# Editing an antibody Fv against ribosomal protein L29

An arginine sits on one helix of this site, with an acidic residue about a turn away on either side. It belongs to the target, 50S ribosomal protein L29 from Planctomycetota, whose mostly helical binding surface mixes charged and hydrophobic side chains.

Target sequence: MTELLTAEAYEQTKEKLRDLEVRLAEIEKRTDLVPRHLANVRRSYKMMMRQYLEETKLYEAKQLKQNR

Starting Fv: VH: QVQLVQSGAEMKKPGASVKVSCKASGYIFTLHDIHWVRQAPGQGLEWMGWINPYSGKTNYAQKFQDWVTMTRDTSINTAYMELRLRSDDTAVYYCARVLILNPSFVLADWGQGTLVTVSS VL: DIQMTQSPSFLSASVGDRVTITCRASQGILKLLAWYQQKPGKAPKLLIYAADKLQRGVPSRFGGSGSGTEFTLTISSLQPEDFATYYCQQVLIDPYTFGPGTKVEIK

In silico complex, binder last:
Amino acid sequence: MTELLTAEAYEQTKEKLRDLEVRLAEIEKRTDLVPRHLANVRRSYKMMMRQYLEETKLYEAKQLKQNR
Amino acid sequence: QVQLVQSGAEMKKPGASVKVSCKASGYIFTLHDIHWVRQAPGQGLEWMGWINPYSGKTNYAQKFQDWVTMTRDTSINTAYMELRLRSDDTAVYYCARVLILNPSFVLADWGQGTLVTVSS
Amino acid sequence: DIQMTQSPSFLSASVGDRVTITCRASQGILKLLAWYQQKPGKAPKLLIYAADKLQRGVPSRFGGSGSGTEFTLTISSLQPEDFATYYCQQVLIDPYTFGPGTKVEIK
Repeated sequence: MTELLTAEAYEQTKEKLRDLEVRLAEIEKRTDLVPRHLANVRRSYKMMMRQYLEETKLYEAKQLKQNR
Repeated sequence: QVQLVQSGAEMKKPGASVKVSCKASGYIFTLHDIHWVRQAPGQGLEWMGWINPYSGKTNYAQKFQDWVTMTRDTSINTAYMELRLRSDDTAVYYCARVLILNPSFVLADWGQGTLVTVSS
Repeated sequence: DIQMTQSPSFLSASVGDRVTITCRASQGILKLLAWYQQKPGKAPKLLIYAADKLQRGVPSRFGGSGSGTEFTLTISSLQPEDFATYYCQQVLIDPYTFGPGTKVEIK
């Protein structure tokens, strides 16, 4: 069974997604991170961003009427 | 090797403020958000907010929005939580850092806690 | 705000028992749920993140499961060092609320 976000969770998930995008852009500009640390952070952020994006897309699809 | 060492216990009266410090070592301080969590005697855990030590950005639980200020000093790898106290704010206050490999706000490393006692 | 509940509030168990603790969220939180262990006078210790992922250094007798609104923490064979209070925390919607705790004591 797949559980969908509520409207409140959807709005906050979108905000978290934007925040992760901003943080990732900032991290990419840093010069104090060794390559392994940067790779680990990038992987973690991208994994979480992918999950948030998928859940927001599922919520948005449900909001649209389906035409079959 | 990750350590978060907090300042010592405080005794305060209602209306006073307390500023609890959290000195970090063993990792890159500006890479991990710091969260503050409190626990009243015999009670559960209550999330208060977080600070991004790189940007200084904060996010407070609405309950604490006008009462708490979270800051940091990156030159000494230290986070601070300042709270304007009311009589029901007696608690142990913890700082904790998030797990970097999972940026979902999960608290991997915790300070030892700081008891703040508010008595009238 | 998301309300978190835990059941049972208290349980008495013997060394070697299988223990199951349940955490429920008032709305769906995906798998954004952590479990912590706390012993008296000590800071909480992270056990499980993302509902079912074991934190480094945590014994394999601990396991987590669940998604959405219902989650479980299982200790497959309770050890003497496992007598503690266990908290869940949702990390989807601020404030990132904790459950009220489940105290596990020696029978």

Every structure and outcome here came from computation, and none was confirmed by experiment. Binder residues are marked HC (heavy chain) or LC (light chain), and unmarked residues are the target's. Numbering is sequential along each chain. Each round was built on, and compared with, the best design so far, called the template.

At the start, HC Asp33 formed a salt bridge with that arginine, Arg23, and HC Lys57 formed one with Asp19. CDR-H3 lay along Asn40 to Met48, while CDR-L3 covered Glu8 to Lys16.

## Round 1: HC Ser104Tyr

HC Ser104Tyr weakened predicted affinity for the target. This CDR-H3 serine had only grazed Met48, and the tyrosine rested properly against it, as suits a ring beside a methionine. However, HC Leu31 lost Leu33 and Val41, and the salt bridge from HC Lys57 to Asp19 broke. Making room for the ring may have cost more than the ring gained. The template was unchanged.

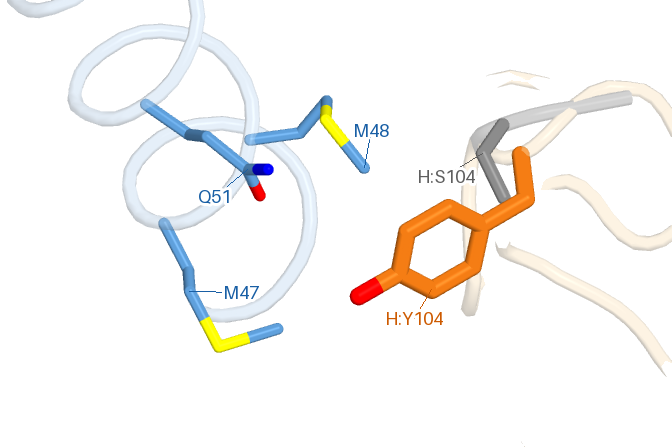
HC Ser104Tyr near target Met47, Met48 and Gln51, with the old side chain gray, the new one orange and target residues blue. The close-ups each come from a single predicted structure, whose polar contacts are dashed; the text counts only contacts that most of the models share.

## Round 2: LC Ile93Ser

Modelled binding was impaired by LC Ile93Ser. The CDR-L3 isoleucine had lain against Glu8, Ala9 and Gln12. With serine, the complex could not be placed reliably, so the new contacts were unknown. A small polar residue plausibly left that stretch of helix uncovered. The edit was dropped.

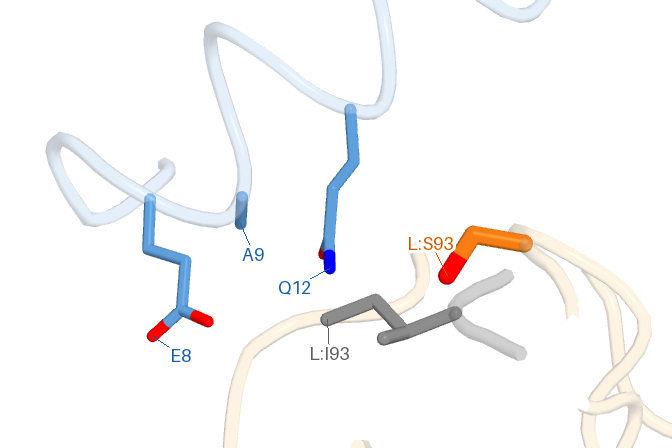
LC Ile93Ser with target Glu8, Ala9 and Gln12.

## Round 3: LC Leu32Arg

Introducing LC Leu32Arg raised predicted affinity. The CDR-L1 leucine had made no consistent contact, whereas the long, positive arginine reached Glu55 and formed a salt bridge.

The binder also shifted on the target. HC Asn52 gained a hydrogen bond to Asp19, and HC Ile100 and HC Asn102 settled against Met48 and Met47, respectively. HC Thr30 and HC Tyr54 let go of Arg30, and HC Leu31 left Leu33. The new charge pair was the likeliest source of the gain, though the repositioning may have contributed. This design became the template.

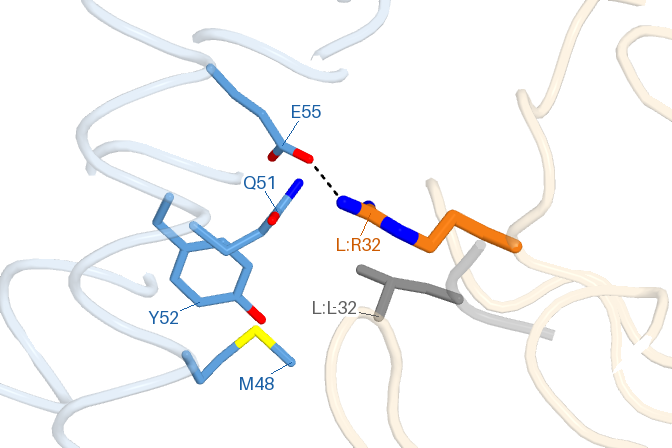
LC Leu32Arg with target Met48, Gln51, Tyr52 and Glu55.

## Round 4: HC Tyr27Gln/LC Ile93Tyr/LC Asp94Ser

Our calculations indicated that HC Tyr27Gln/LC Ile93Tyr/LC Asp94Ser disfavored complex formation. In CDR-H1, position 27 traded a faint contact with His37 for faint ones with Leu33 and Val34. LC Tyr93 kept Glu8 and Ala9, reached Gln12 and hydrogen-bonded to Glu8. LC Ser94 retained the backbone hydrogen bond to Gln12 and added a side-chain one.

These richer contacts did not explain the decline, and no single edit could be blamed. The set was discarded.

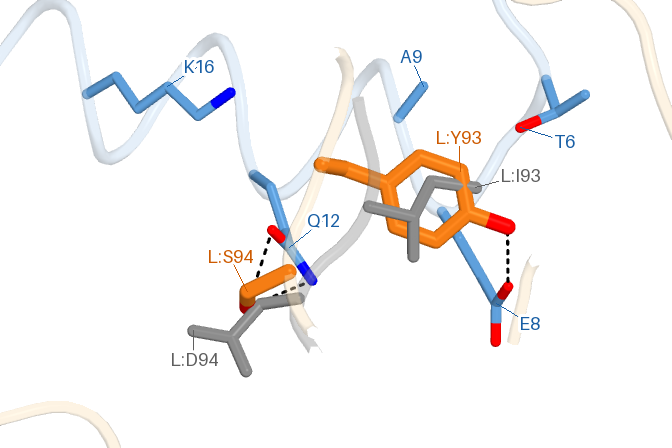
LC Ile93Tyr/Asp94Ser with target Glu8, Ala9, Gln12 and Lys16.

## Round 5: LC Ile93Val

LC Ile93Val left predicted affinity about where it was. In this template the isoleucine contacted Glu8 and Ala9, and valine covered both along with Gln12. Unlike serine, valine keeps a branched hydrophobic surface, which seemed sufficient here. The template retained isoleucine.

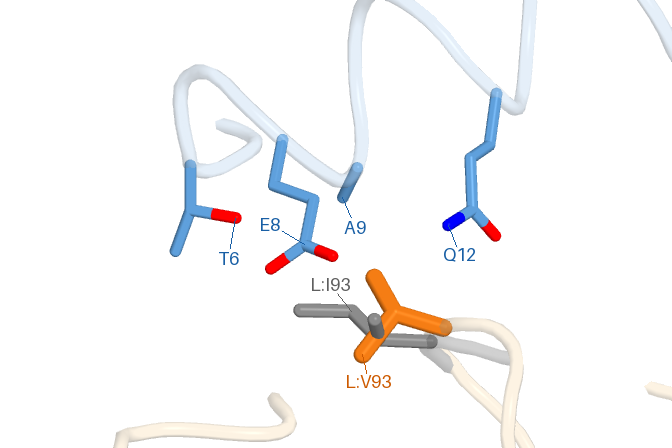
LC Ile93Val with target Glu8, Ala9 and Gln12.

## Round 6: LC Lys31Asn

Modelled binding was essentially unaltered by LC Lys31Asn. Both side chains merely brushed Glu3 from CDR-L1. The lysine had formed no salt bridge with that glutamate, so removing its charge probably gave up little. The edit was not kept.

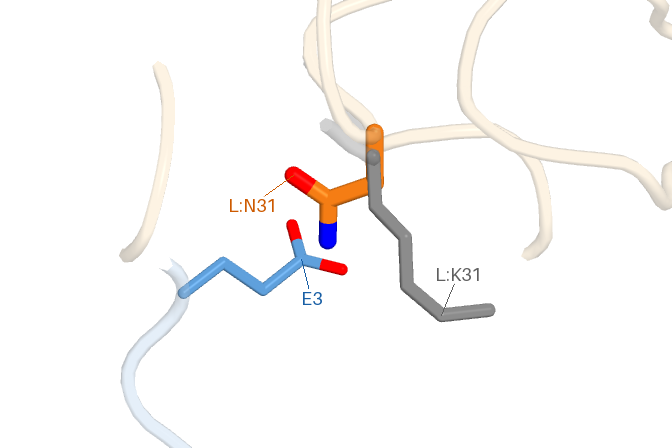
LC Lys31Asn beside target Glu3.

## Round 7: HC Ile28Thr

Putting HC Ile28Thr into the binder increased its computed affinity. The CDR-H1 isoleucine had leaned on Leu33 and His37, which the smaller threonine only skimmed.

Nearby, HC Thr30 regained its hydrogen bond to Arg30, HC Tyr54 returned to Arg30, and HC Asn52 lay against Arg23. Hydrogen bonds from HC Asn52 to Asp19 and from the HC Leu31 backbone to Tyr45 disappeared. The benefit therefore seemed to come from how the neighboring loops settled in this template, more than from threonine's own contacts. The edit was carried forward.

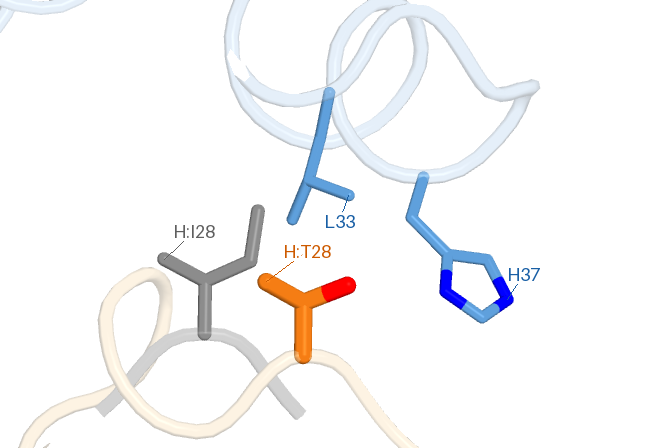
HC Ile28Thr with target Leu33 and His37.

## Round 8: HC Ile100Lys/Pro103Arg/Ser104Asn

The calculations had HC Ile100Lys/Pro103Arg/Ser104Asn working against complex formation. In CDR-H3, HC Ile100 had nestled among Ser44, Tyr45 and Met48. Lysine kept the latter two but brought a positive charge close to Arg23. HC Arg103 contacted Gln51 as proline had, and HC Asn104 lost the serine's marginal contact with Met48. HC Asn102 also left Met47, and LC Leu30 left Leu5.

Repulsion from Arg23 was a reasonable suspect, but replacing proline could also have loosened the loop. The template stood.

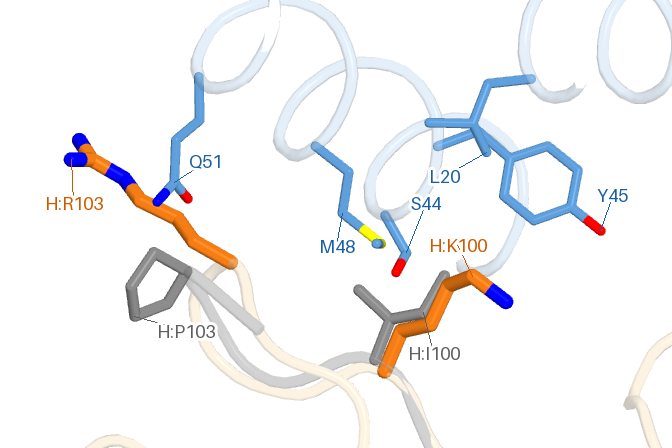
HC Ile100Lys/Pro103Arg with target Ser44, Tyr45, Met48 and Gln51.

## Round 9: HC Asn52Ser/LC Arg32Lys/LC Ile93Ser

Predicted affinity fell with HC Asn52Ser/LC Arg32Lys/LC Ile93Ser. LC Lys32 preserved the salt bridge to Glu55, but both serines gave up packing. HC Ser52, in CDR-H2, hardly reached Arg23, and LC Ser93 left Glu8 and Ala9 for glancing contacts with Gln12 and Lys16.

HC Tyr54 lost Arg30, HC Lys57 lost Asp19, and LC Leu30 moved from Leu5 toward Glu55 and a backbone hydrogen bond with Glu3. The HC Leu31 backbone regained Tyr45. Since LC Ile93Ser had hurt on its own, it probably contributed here. None of these edits was kept.

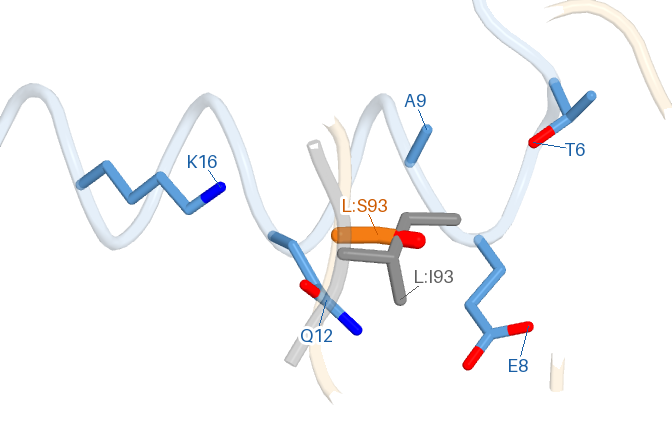
LC Ile93Ser with target Glu8, Ala9, Gln12 and Lys16.

## Round 10: HC Leu31Tyr

The model showed poorer binding for HC Leu31Tyr. The CDR-H1 leucine had contacted Val41, and tyrosine extended that to Leu33 and His37. A larger ring might have fitted this hydrophobic patch awkwardly, but the contacts themselves showed no cause for the loss. Leucine stayed.

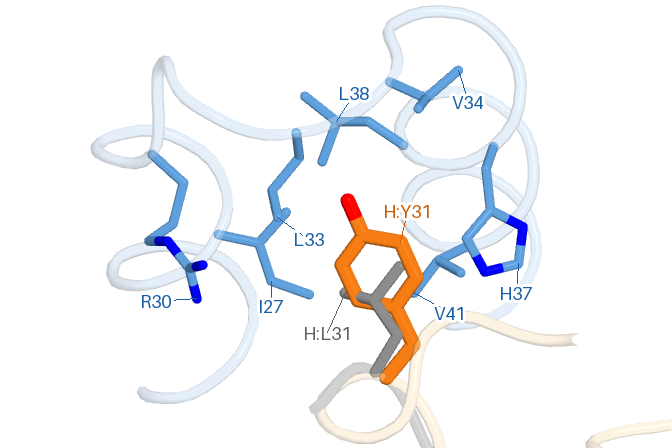
HC Leu31Tyr with target Leu33, His37 and Val41.

## Round 11: HC Leu31Tyr/HC Phe105Leu/LC Leu30Phe

Introducing HC Leu31Tyr/HC Phe105Leu/LC Leu30Phe lowered predicted affinity. This time HC Tyr31 lay against Ile27, Leu33 and Val41, hydrogen-bonded to Arg30 and made a backbone hydrogen bond to Tyr45. HC Leu105 lost the phenylalanine's slight contact with Met48, while LC Phe30 added Leu4 to the existing Glu3 and Leu5.

HC Tyr54 gained a hydrogen bond to Glu26, but it and HC Thr30 lost Arg30, and HC Lys57 lost Asp19. The tyrosine at HC 31, already unfavorable alone, may have displaced its neighbors from Arg30. The template was retained.

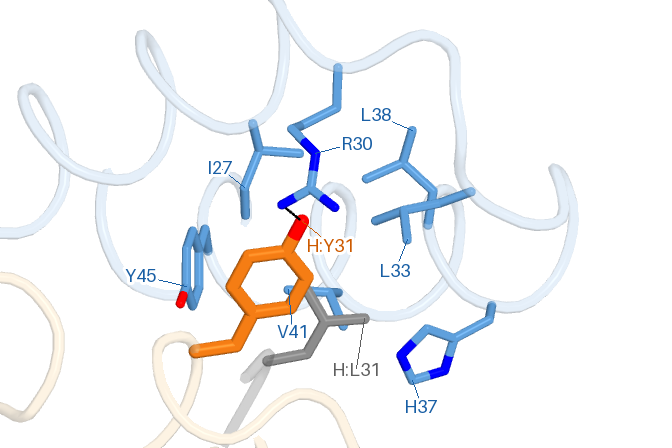
HC Leu31Tyr with target Ile27, Arg30, Leu33, Val41 and Tyr45.

## Round 12: HC Asn102Leu

Our calculations found HC Asn102Leu roughly neutral toward complex formation. The CDR-H3 asparagine had rested on Met47, and leucine reached both Met47 and Met48. Leucine is a natural partner for methionines, yet the extra contact brought no clear benefit, so the template kept asparagine.

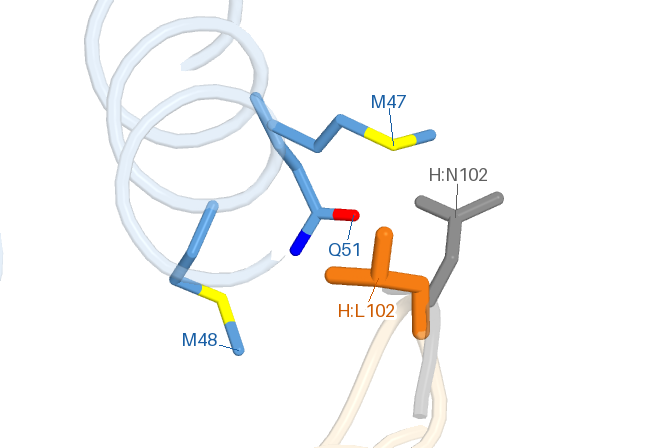
HC Asn102Leu with target Met47, Met48 and Gln51.

## Round 13: HC Asp33Asn/LC Leu30Ile/LC Leu92Phe

HC Asp33Asn/LC Leu30Ile/LC Leu92Phe sharply weakened predicted affinity. In CDR-H1, the salt bridge from position 33 to Arg23 became a hydrogen bond from a neutral amide. LC Ile30 lost Leu5 but kept Glu3, adding a backbone hydrogen bond to it. LC Phe92 picked up Leu5 while retaining Ala9 and the backbone bond to Lys16.

The HC Leu31 backbone also bonded to Arg23, whereas HC Tyr54 lost Arg30, HC Ile100 lost Ser44, and LC Gln27 lost its hydrogen bond to Thr6. Removing the charge opposite Arg23 looked the most damaging change, though this round could not isolate it. The set was rejected.

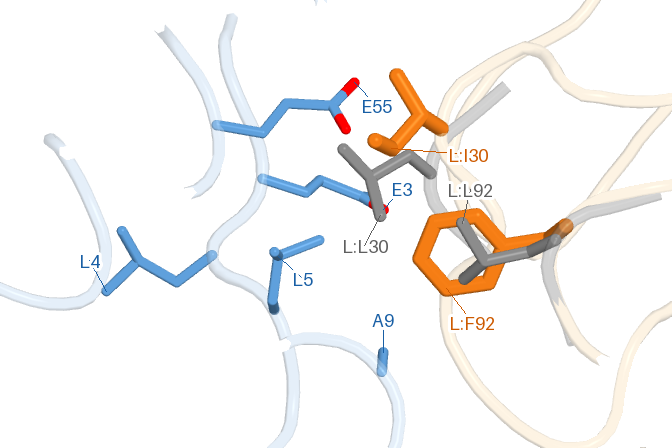
LC Leu30Ile/Leu92Phe with target Glu3, Leu5 and Ala9.

## Round 14: LC Gly28Asn

Computed binding suffered with LC Gly28Asn. The CDR-L1 glycine had sat just within reach of Thr6, and asparagine made only fleeting contacts with Glu3, Leu4 and Thr6. LC Leu30 lost Leu5, and HC Thr30 lost its hydrogen bond to Arg30. Glycine permits backbone shapes that other residues resist, so the edit may have distorted the loop. Glycine stayed.

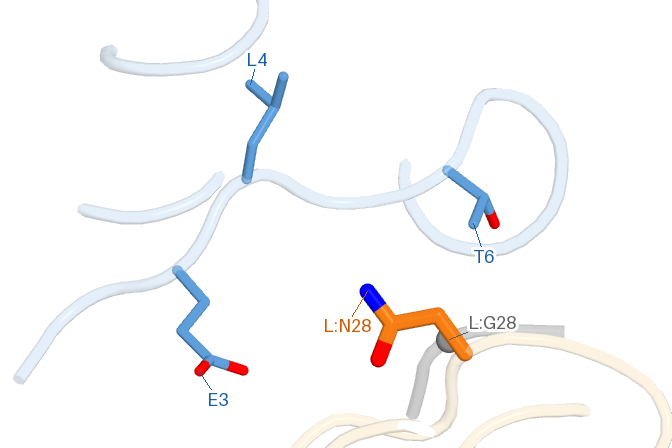
LC Gly28Asn with target Glu3, Leu4 and Thr6.

## Round 15: HC Asp33Tyr

Introducing HC Asp33Tyr greatly reduced predicted affinity. The salt bridge to Arg23 vanished, and the tyrosine scarcely met Asp19 or Arg23. The backbones of HC Thr30 and HC Leu31 hydrogen-bonded to Arg23 instead, and HC Leu31 also bonded to Tyr45. HC Asn52 lost Arg23, HC Tyr54 lost Arg30, and HC Ile100 lost Met48.

Together with round 13, this suggested that neutral hydrogen bonds could not replace a carboxylate facing Arg23. The template kept aspartate.

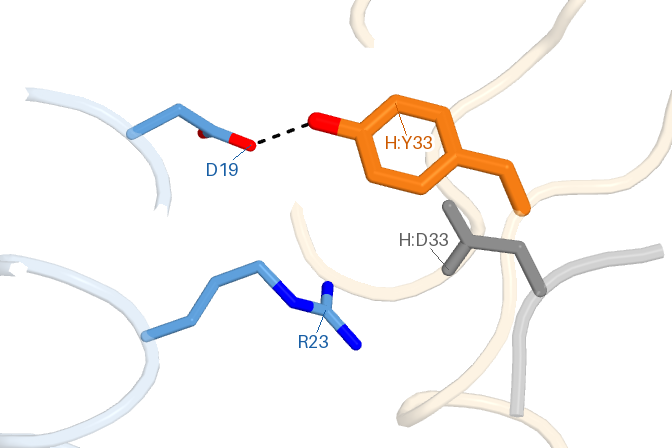
HC Asp33Tyr with target Asp19 and Arg23.

## Round 16: HC Thr28Ile/LC Ile93Val/LC Asp94Asn

Our calculations indicated that HC Thr28Ile/LC Ile93Val/LC Asp94Asn favored complex formation. The restored HC Ile28 again leaned on Leu33 and His37, LC Val93 added Gln12 to Glu8 and Ala9, and LC Asn94 kept the backbone hydrogen bond to Gln12.

HC Ile100 exchanged its packing with Ser44 and Met48 for a backbone hydrogen bond to Ser44, and HC Asn102 left Met47. HC Phe105 gained Lys16, and LC Leu30 gained Glu55.

On earlier templates, valine alone had been neutral and threonine had beaten isoleucine at HC 28. That made LC Asp94Asn, which removed a negative charge from the loop facing Glu8, a tempting explanation. It was never tested alone, however, so the credit belonged to the combination, which became the template.

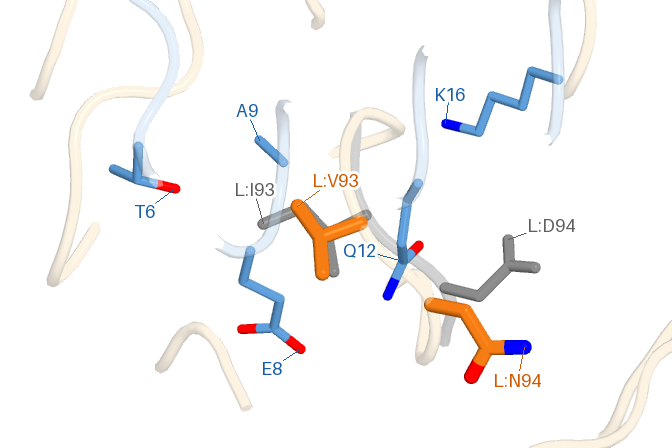
LC Ile93Val/Asp94Asn with target Glu8, Ala9, Gln12 and Lys16.

## The best design

The round 16 design was the best overall, with a confidently modelled interface and far better predicted binding than the start. Its net edits were LC Leu32Arg/Ile93Val/Asp94Asn, since HC 28 had returned to isoleucine.

Final Fv: VH: QVQLVQSGAEMKKPGASVKVSCKASGYIFTLHDIHWVRQAPGQGLEWMGWINPYSGKTNYAQKFQDWVTMTRDTSINTAYMELRLRSDDTAVYYCARVLILNPSFVLADWGQGTLVTVSS VL: DIQMTQSPSFLSASVGDRVTITCRASQGILKRLAWYQQKPGKAPKLLIYAADKLQRGVPSRFGGSGSGTEFTLTISSLQPEDFATYYCQQVLVNPYTFGPGTKVEIK

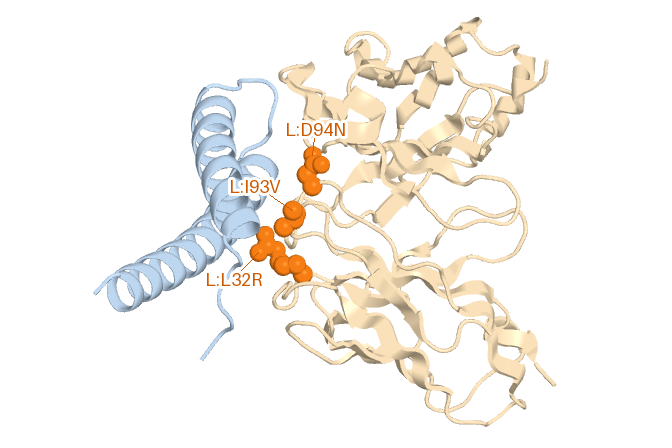
The whole final complex, with the target pale blue, the binder pale orange and side chains that differ from the start as orange spheres.

## What this target wants

The predictions favored well-placed charge pairs. Foremost was aspartate at HC 33 opposite Arg23, since both designs lacking it fell steeply. Arginine at LC 32 supplied a partner for Glu55, and it helped even though it ended up near the positive Lys16. HC Lys57 paired with Asp19, and every round that broke this pair scored as a predicted loss, though other contacts changed too.

Around those pairs, the models favored moderate hydrophobic residues: isoleucine or valine at LC 93 over Glu8 and Ala9, and leucine at HC 31 against Val41. The best design also held Arg30 with HC Thr30 and HC Tyr54, and hydrogen-bonded to Gln12 and Lys16 through the CDR-L3 backbone. LC 31 and HC 102 tolerated the substitutions tried, while the preference at HC 28 appeared to depend on context.

The predictions argued against serine at LC 93, tyrosine at HC 31 or HC 104, asparagine in place of LC Gly28 and, less certainly, a positive charge at HC 100 near Arg23. Extra contacts alone were a poor guide, and the predictions most clearly rewarded giving Arg23 and Glu55 oppositely charged partners.